Engineer: This site on a Nocardioides helix-turn-helix protein mixes small hydrophobic side chains with charged ones and exposed backbone. How does a nanobody cover the greasy parts while satisfying the polar groups?

The target sequence: MELTTAQARAQRAGEMARIGARVRELRKARGLTQQQLSDVVGLHRVNLNKFENGRADLGVSRVRALAGALGVGPGQLFE

The starting nanobody, numbered sequentially rather than by an antibody scheme: QVQLQESGGGLVQPGGSLRLSCAASGTILKLHLVGWYRQAPGKERELVASINPGDNIFYAESVEGRFTISRDNVKNTLYLQMNSLKPEDTAMYYCRDFTKNSWGQGTQVTVSS

Backbone model:
Amino acid sequence: MELTTAQARAQRAGEMARIGARVRELRKARGLTQQQLSDVVGLHRVNLNKFENGRADLGVSRVRALAGALGVGPGQLFE
Amino acid sequence: QVQLQESGGGLVQPGGSLRLSCAASGTILKLHLVGWYRQAPGKERELVASINPGDNIFYAESVEGRFTISRDNVKNTLYLQMNSLKPEDTAMYYCRDFTKNSWGQGTQVTVSS
């Protein structure tokens, strides 16, 4: 079933918000500040902050880089 | 001003062991969150292990049970004991002082299959 443009956008936003929340949890568990994590992956801290709070989207490559920087496989971020 | 110098890398057979060292100057590792990252060719840099001033330790899932991080506060040196090495552990290994956002230049670990 094809999604409408609005439905596809909403679904992606929800999925990325879940991933952002998971990134925040893992970062805090490792004792990392947003700045420390951002420096590893080449993000501006403000953009990581928006992503963690579900207010911005990131591309697949950035999400994979975040997984590595947190010591987990990419699949760990989708659960 | 902060200098982190890694050593102990090399070529080793699968199942072998290596101990990496990171000698620090211009910073006091015991007071900071410090750890090891690695980067294989064409792959993202990944966190391997870290230790904070309270001696709380984190290990990446891929190395848990095989690697041990430790710190010698007298020598101001961070270690990574790597046992049961696998070809997928082949990478450049970097020491990081997270608090100072400082990196070493890295030491190469190659596990030949």
């Amino acid at each position: 079933m094809e999604l409408t443009t609005a439905q596809a956008r909403a679904q992606r936003a929800g999925e990325m918000a879940r991933i952002g929340a998971r990134v925040r949890e893992l970062r805090k568990a490792r004792g990392l500040t947003q700045q420390q994590l951002s420096d590893v992956v080449g993000l501006h801290r403000v953009n990581l902050n928006k992503f963690e709070n579900g207010r911005a989207d990131l591309g697949v490559s950035r999400v994979r880089a975040l997984a590595g920087a947190l010591g987990v496989g990419p699949g760990q971020l989708f659960e | 001003q902060v200098q982190l110098q890694e050593s102990g890398g090399g070529l080793v057979q699968p199942g072998g062991s290596l101990r990496l060292s990171c000698a620090a100057s211009g910073t006091i590792l015991k007071l900071h969150l410090v750890g090891w990252y690695r980067q294989a060719p064409g792959k993202e840099r990944e966190l391997v292990a870290s230790i904070n001033p309270g001696d709380n330790i984190f290990y990446a899932e891929s190395v848990e049970g095989r690697f041990t991080i430790s710190r010698d506060n007298v020598k101001n040196t961070l270690y990574l004991q790597m046992n049961s090495l696998k070809p997928e552990d082949t990478a450049m290994y970097y020491c990081r002082d997270f608090t100072k956002n400082s990196w070493g230049q890295g030491t190469q670990v190659t596990v030949s299959s």

Analyst: Every structure and outcome here is computed, and none has been checked by experiment. Initially, the binder's framework residues Tyr37, Glu44 and Leu47 lie against the target's Val40, Ala65 and Gly68 to Leu70. Its CDR2 reaches the target's Arg30, and CDR3 meets Leu32, Gln36 and Asp39.

Engineer: The binder's Leu33, in CDR1, grazes the target's Arg30, Gly31, Leu32 and Gln36, while Phe58, in CDR2, rests on Arg30. How does L33V+F58I affect recognition?

Analyst: Predicted recognition suffers, and no reliable pose emerges. Both replacements are smaller and beta-branched, so they may reach the target poorly, but either could be responsible.

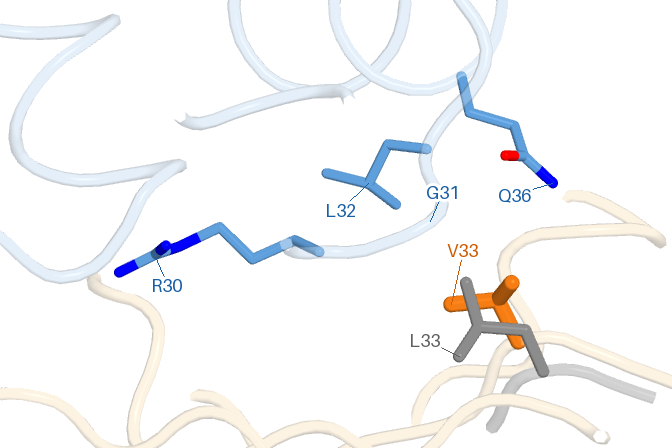
L33V near target Arg30, Gly31, Leu32 and Gln36, with the old side chain gray, the new one orange and target residues blue. In every panel, a dashed line is a polar contact in that particular model; the description keeps to bonds found in a majority of the models.

Engineer: Imagine F58W+T99G, changing that same ring and CDR3's Thr99, which brushes the target's Gln36. How would affinity compare?

Analyst: Predicted affinity is lower, with no dependable placement. Tryptophan may be too bulky, or glycine may loosen CDR3.

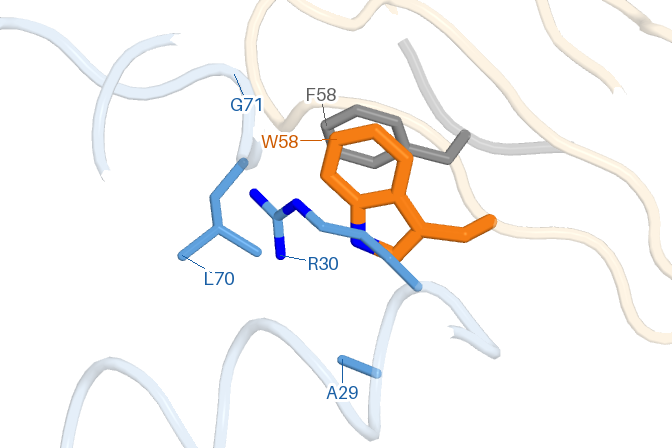
F58W beside target Ala29, Arg30, Leu70 and Gly71.

Engineer: Phe98, in CDR3, packs against the target's Leu32 and hydrogen-bonds through its backbone to Gln36. Does F98L hurt binding?

Analyst: Yes, it hurts predicted binding, and the pose becomes uncertain. Leucine offers the same backbone and remains hydrophobic, so the ring's size or flat shape probably matters.

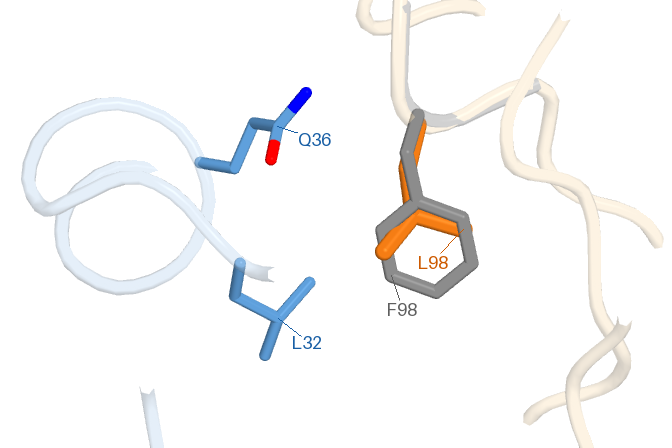
F98L overlaid on the earlier pose, near target Leu32 and Gln36.

Engineer: CDR3's Arg96 hydrogen-bonds to the backbone of the target's Gln36, and Phe58 lies on Arg30. Does F58L+R96T strengthen the hold?

Analyst: No, predicted binding gets weaker, without a trustworthy pose. The candidate gives up both a ring and a long hydrogen-bond donor, and their effects cannot be separated.

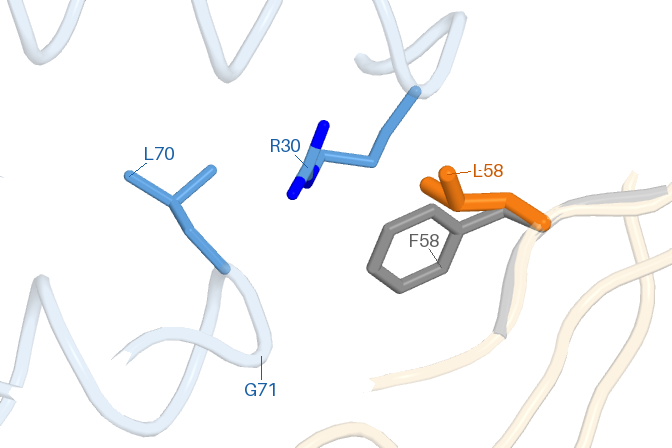
F58L overlaid on the earlier pose, near target Arg30, Leu70 and Gly71.

Engineer: CDR2's Asn56 has no stable contact, while CDR3's Asn101 packs against and hydrogen-bonds to the target's Asp39. Does N56R+N101G make a weaker binder?

Analyst: It is predicted to be stronger, in fact, and becomes the running best. Neither new residue touches the target consistently. The binder's Leu33 now packs against target Leu32, while Arg96 loses its bond to Gln36. Glycine may let CDR3 settle differently, though the contacts do not establish a cause.

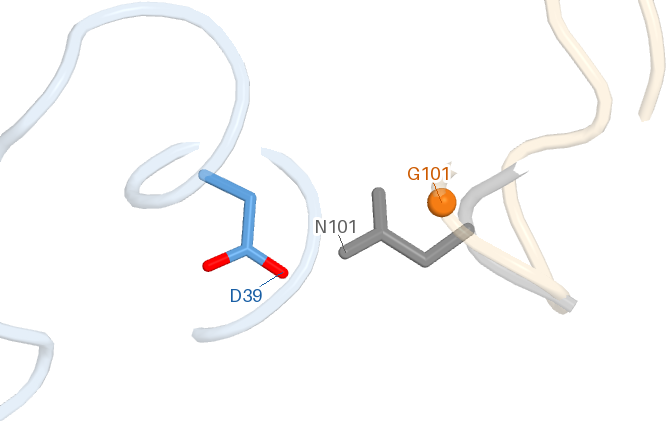
N101G beside target Asp39.

Engineer: With Leu33 now on the target's Leu32, and CDR2's Asn52 lacking a steady partner, does L33F+N52K give better affinity?

Analyst: Yes, better predicted affinity, and both edits carry forward. Phe33 spreads across the target's Gly31, Leu32 and Gln36, and Lys52 hydrogen-bonds to Gly31's backbone. A broad ring plausibly suits the surface opened by glycine, while lysine can reach an exposed carbonyl. Either or both may account for the gain.

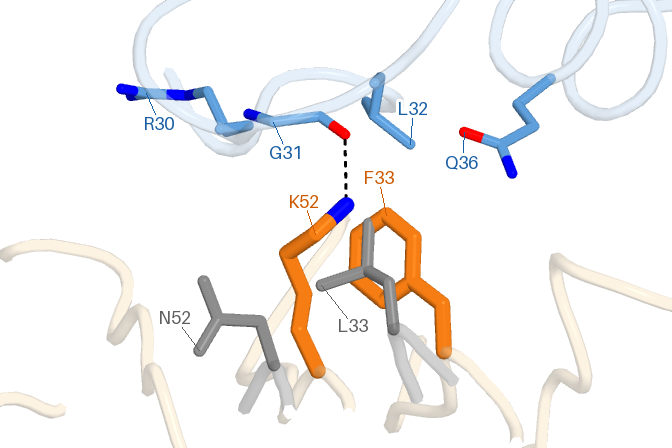
L33F+N52K near target Arg30, Gly31, Leu32 and Gln36.

Engineer: Phe33 covers that patch, and Thr99 only skims the target's Gln36. What does F33P+T99D do to recognition?

Analyst: Predicted recognition suffers greatly, leaving no credible pose. Proline removes the aromatic surface and constrains CDR1, while aspartate adds a charge that may be awkward to accommodate.

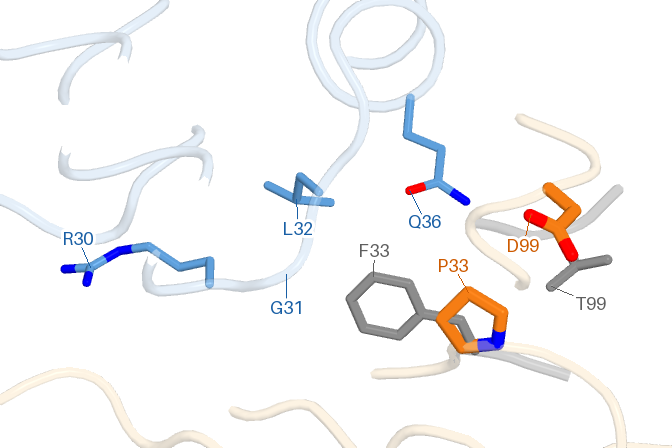
F33P+T99D overlaid on the earlier pose, near target Arg30, Gly31, Leu32 and Gln36.

Engineer: His32, in the binder's CDR1, makes no lasting target contact. How would H32N compare with the running best?

Analyst: Predicted affinity is higher, so it is kept. Asn32 makes no steady contact either, but the interface shifts. Lys52's bond moves from the target's Gly31 backbone to Ala29's, Phe58 gains Gly71, and Arg96 packs against Val40, while Phe98 loses its packing on Gln36. The benefit looks indirect, perhaps through the shape of CDR1.

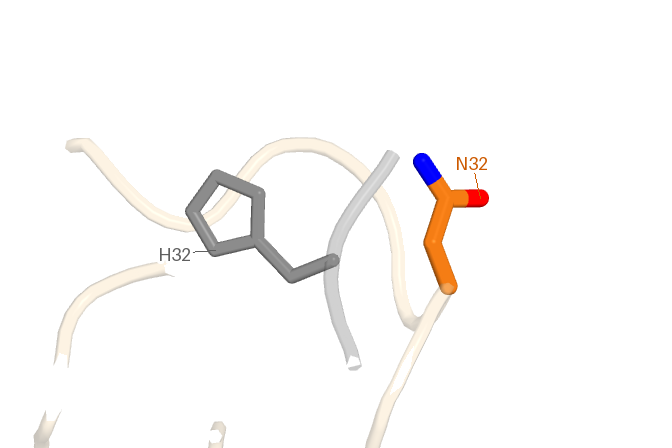
H32N, with no target residue near enough to draw.

Engineer: Phe33 covers the target's Gly31, Leu32 and Gln36. Phe98 touches Leu32 and Val40 and keeps its backbone bond to Gln36. Does F33Y+F98K hurt?

Analyst: Yes, predicted binding is much worse, with no settled pose. Lysine would put a charge against hydrophobic side chains, and tyrosine's hydroxyl might not fit.

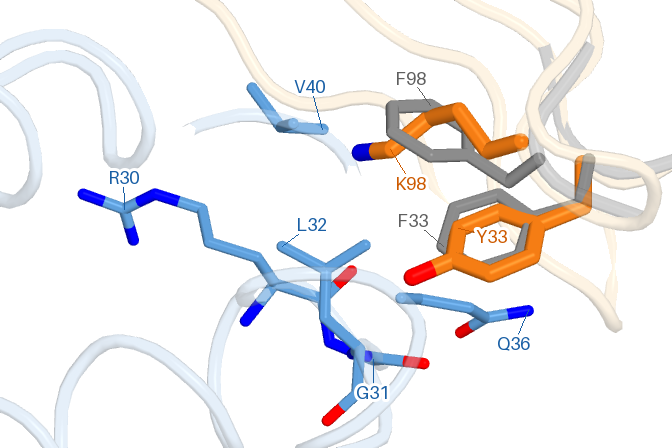
F33Y+F98K overlaid on the earlier pose, near target Arg30, Gly31, Leu32, Gln36 and Val40.

Engineer: Lys52 bonds to the target's Ala29 backbone, near Phe33's patch. Does F33L+K52D strengthen the hold?

Analyst: No, predicted binding gets far weaker. Leu33 retains only target Leu32, and Asp52 has no steady partner, as expected for a short acid unable to donate to a carbonyl. The binder's Glu46 also leaves target Gly68, and Arg96 leaves Val40.

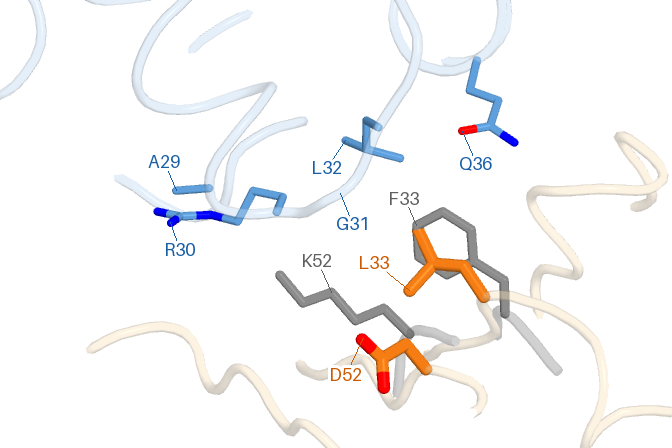
F33L+K52D near target Ala29, Arg30, Gly31, Leu32 and Gln36.

Engineer: Does F33I alone, replacing the ring over the target's Gly31, Leu32 and Gln36, make a weaker binder?

Analyst: Yes, a far weaker one in the predictions, with no convincing pose. Hydrophobicity alone is evidently insufficient here, and isoleucine probably cannot match the ring's coverage.

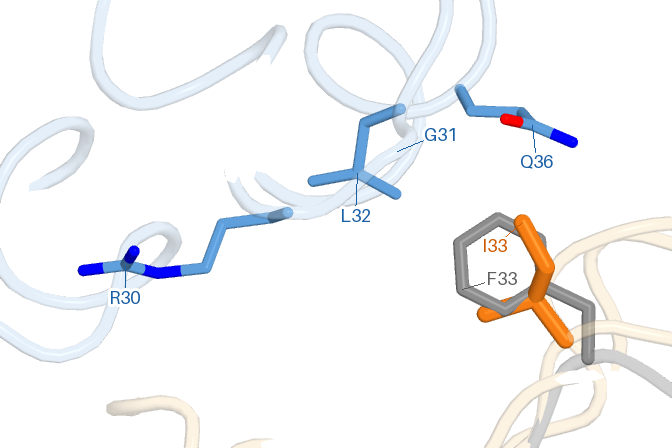
F33I overlaid on the earlier pose, near target Arg30, Gly31, Leu32 and Gln36.

Engineer: K52N swaps the lysine bonded to the target's Ala29 for the original asparagine. Does that give better affinity?

Analyst: No, predicted affinity is much poorer, and the placement is unreliable. Asparagine can donate hydrogen bonds but is shorter and uncharged. Earlier designs found a pose with it, so the dependence on lysine may be specific to this combination of edits.

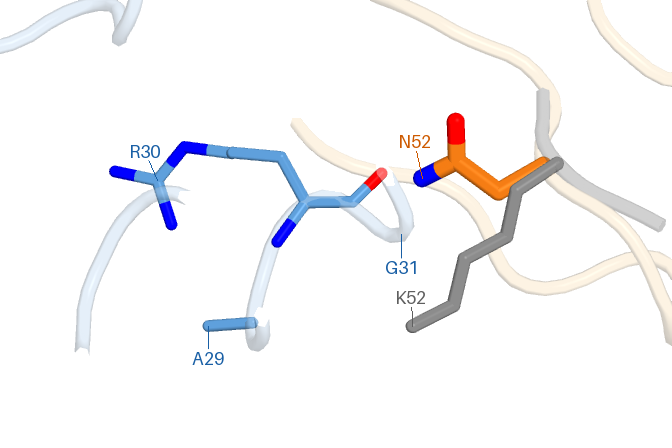
K52N overlaid on the earlier pose, near target Ala29, Arg30 and Gly31.

Engineer: Phe33 and Lys52 together contact the target's Ala29, Gly31, Leu32 and Gln36. How does F33Y+K52F affect recognition?

Analyst: Predicted recognition falls sharply, and no clear pose remains. Phenylalanine cannot supply lysine's hydrogen bond, which could suffice to explain it. Tyr33 appears only in paired edits, so its own effect is unresolved.

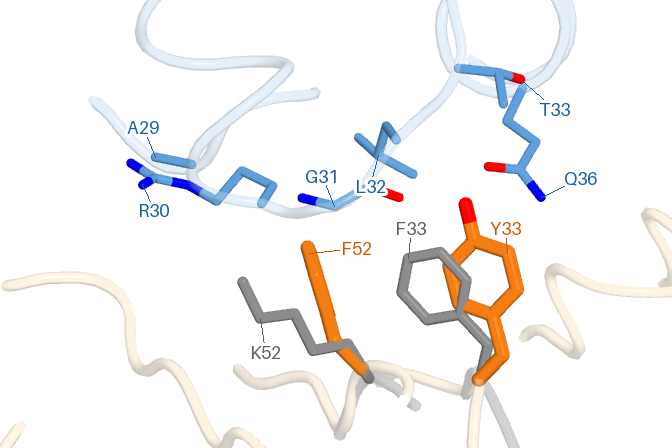
F33Y+K52F overlaid on the earlier pose, near target Ala29 through Thr33 and Gln36.

Engineer: Phe58 lies against the target's Arg30 and Gly71, and Arg96 against Val40. How would F58Q+R96K compare?

Analyst: Predicted affinity is far lower, with no secure pose. Glutamine lacks the ring's hydrophobic face, and lysine keeps arginine's charge without its flat end. Either change could disturb packing.

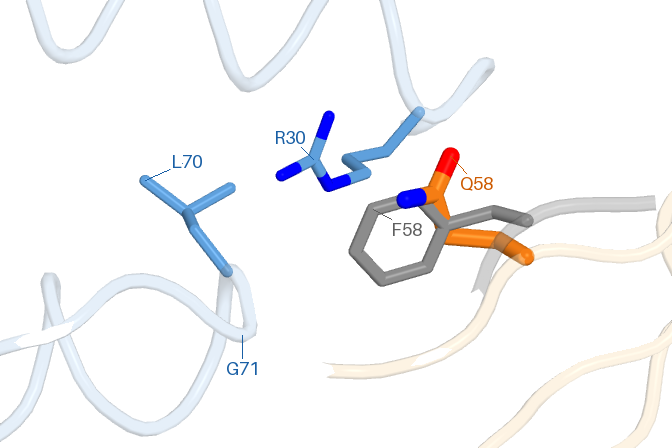
F58Q near target Arg30, Leu70 and Gly71.

Engineer: Does F33S+R96Y hurt, changing the ring over the target's Gly31, Leu32 and Gln36 and the arginine on Val40?

Analyst: Yes, it hurts predicted binding badly. Tyr96 still packs against Val40, whereas Ser33 has no steady contact. That points toward the missing ring, without clearing tyrosine.

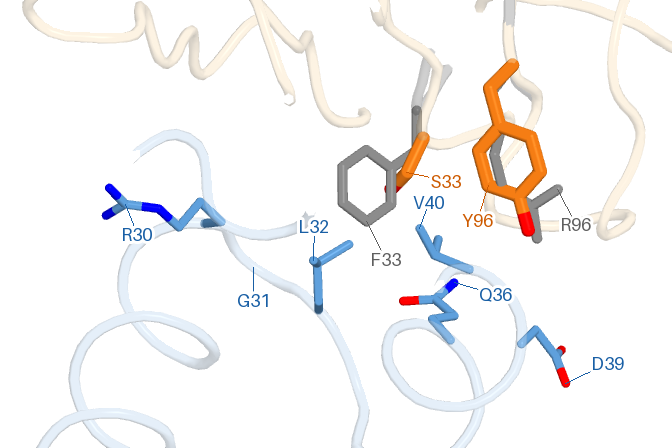
F33S+R96Y near target Arg30, Gly31, Leu32, Gln36, Asp39 and Val40.

Engineer: F58Y adds a hydroxyl to the ring touching the target's Arg30 and Gly71. Does it strengthen the hold?

Analyst: No, predicted binding gets weaker. Tyr58 still packs against Arg30 and forms hydrogen bonds to it and to Gly71's backbone, but the binder's Glu46 loses target Gly68. The new bonds may not repay the cost of stripping water from the hydroxyl or shifting the framework.

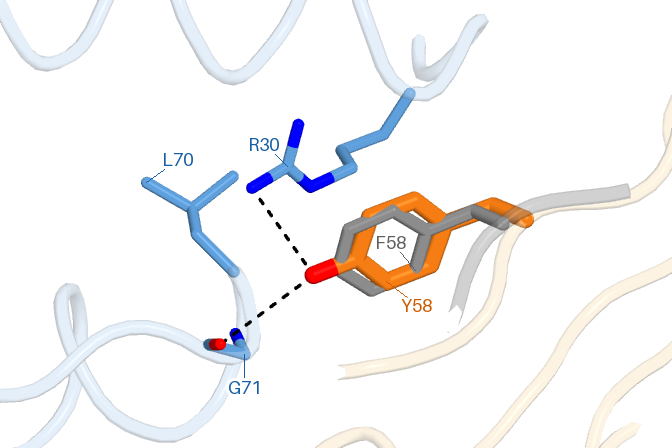
F58Y near target Arg30, Leu70 and Gly71.

Engineer: Which design comes out best overall?

Analyst: The one carrying H32N+L33F+N52K+N56R+N101G. It is predicted to bind far better than the start, although confidence in its interface is only moderate.

Its sequence: QVQLQESGGGLVQPGGSLRLSCAASGTILKLNFVGWYRQAPGKERELVASIKPGDRIFYAESVEGRFTISRDNVKNTLYLQMNSLKPEDTAMYYCRDFTKGSWGQGTQVTVSS

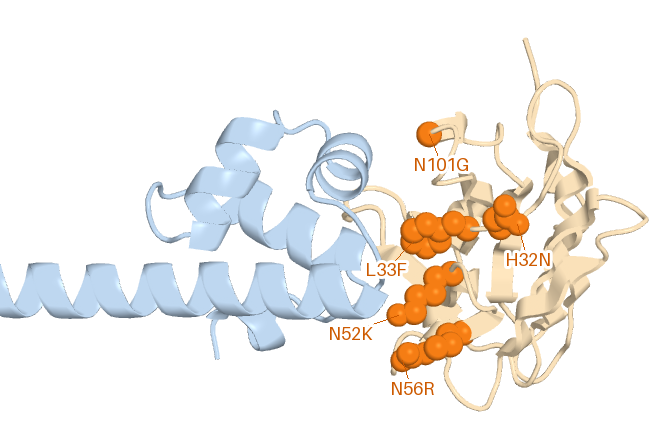
The final complex, with the target pale blue, the binder pale orange and side chains that differ from the start shown as orange spheres.

Engineer: What does this target want from a binder?

Analyst: The predictions favor phenylalanine at three binder positions: 33 over the target's Gly31, Leu32 and Gln36, 58 against Arg30 and Gly71, and 98 against Leu32 and Val40. They also favor a long, positive donor, Lys52, reaching the target's Ala29 backbone.

The binder's Arg96, Tyr37 and Trp103 surround target Val40, while Tyr37 and Leu47 bond to the backbone of target Ala69 and Gly68. Binder Glu44 and Glu46 add packing nearby, though no candidate tests these framework positions. Asn32, Arg56 and Gly101 stay without steady contacts, the latter two supported only as a pair.

The predictions argue against aliphatic replacements at 33 or 98, shortening Lys52, or adding a hydroxyl at 58, where extra hydrogen bonds accompany weaker modelled binding.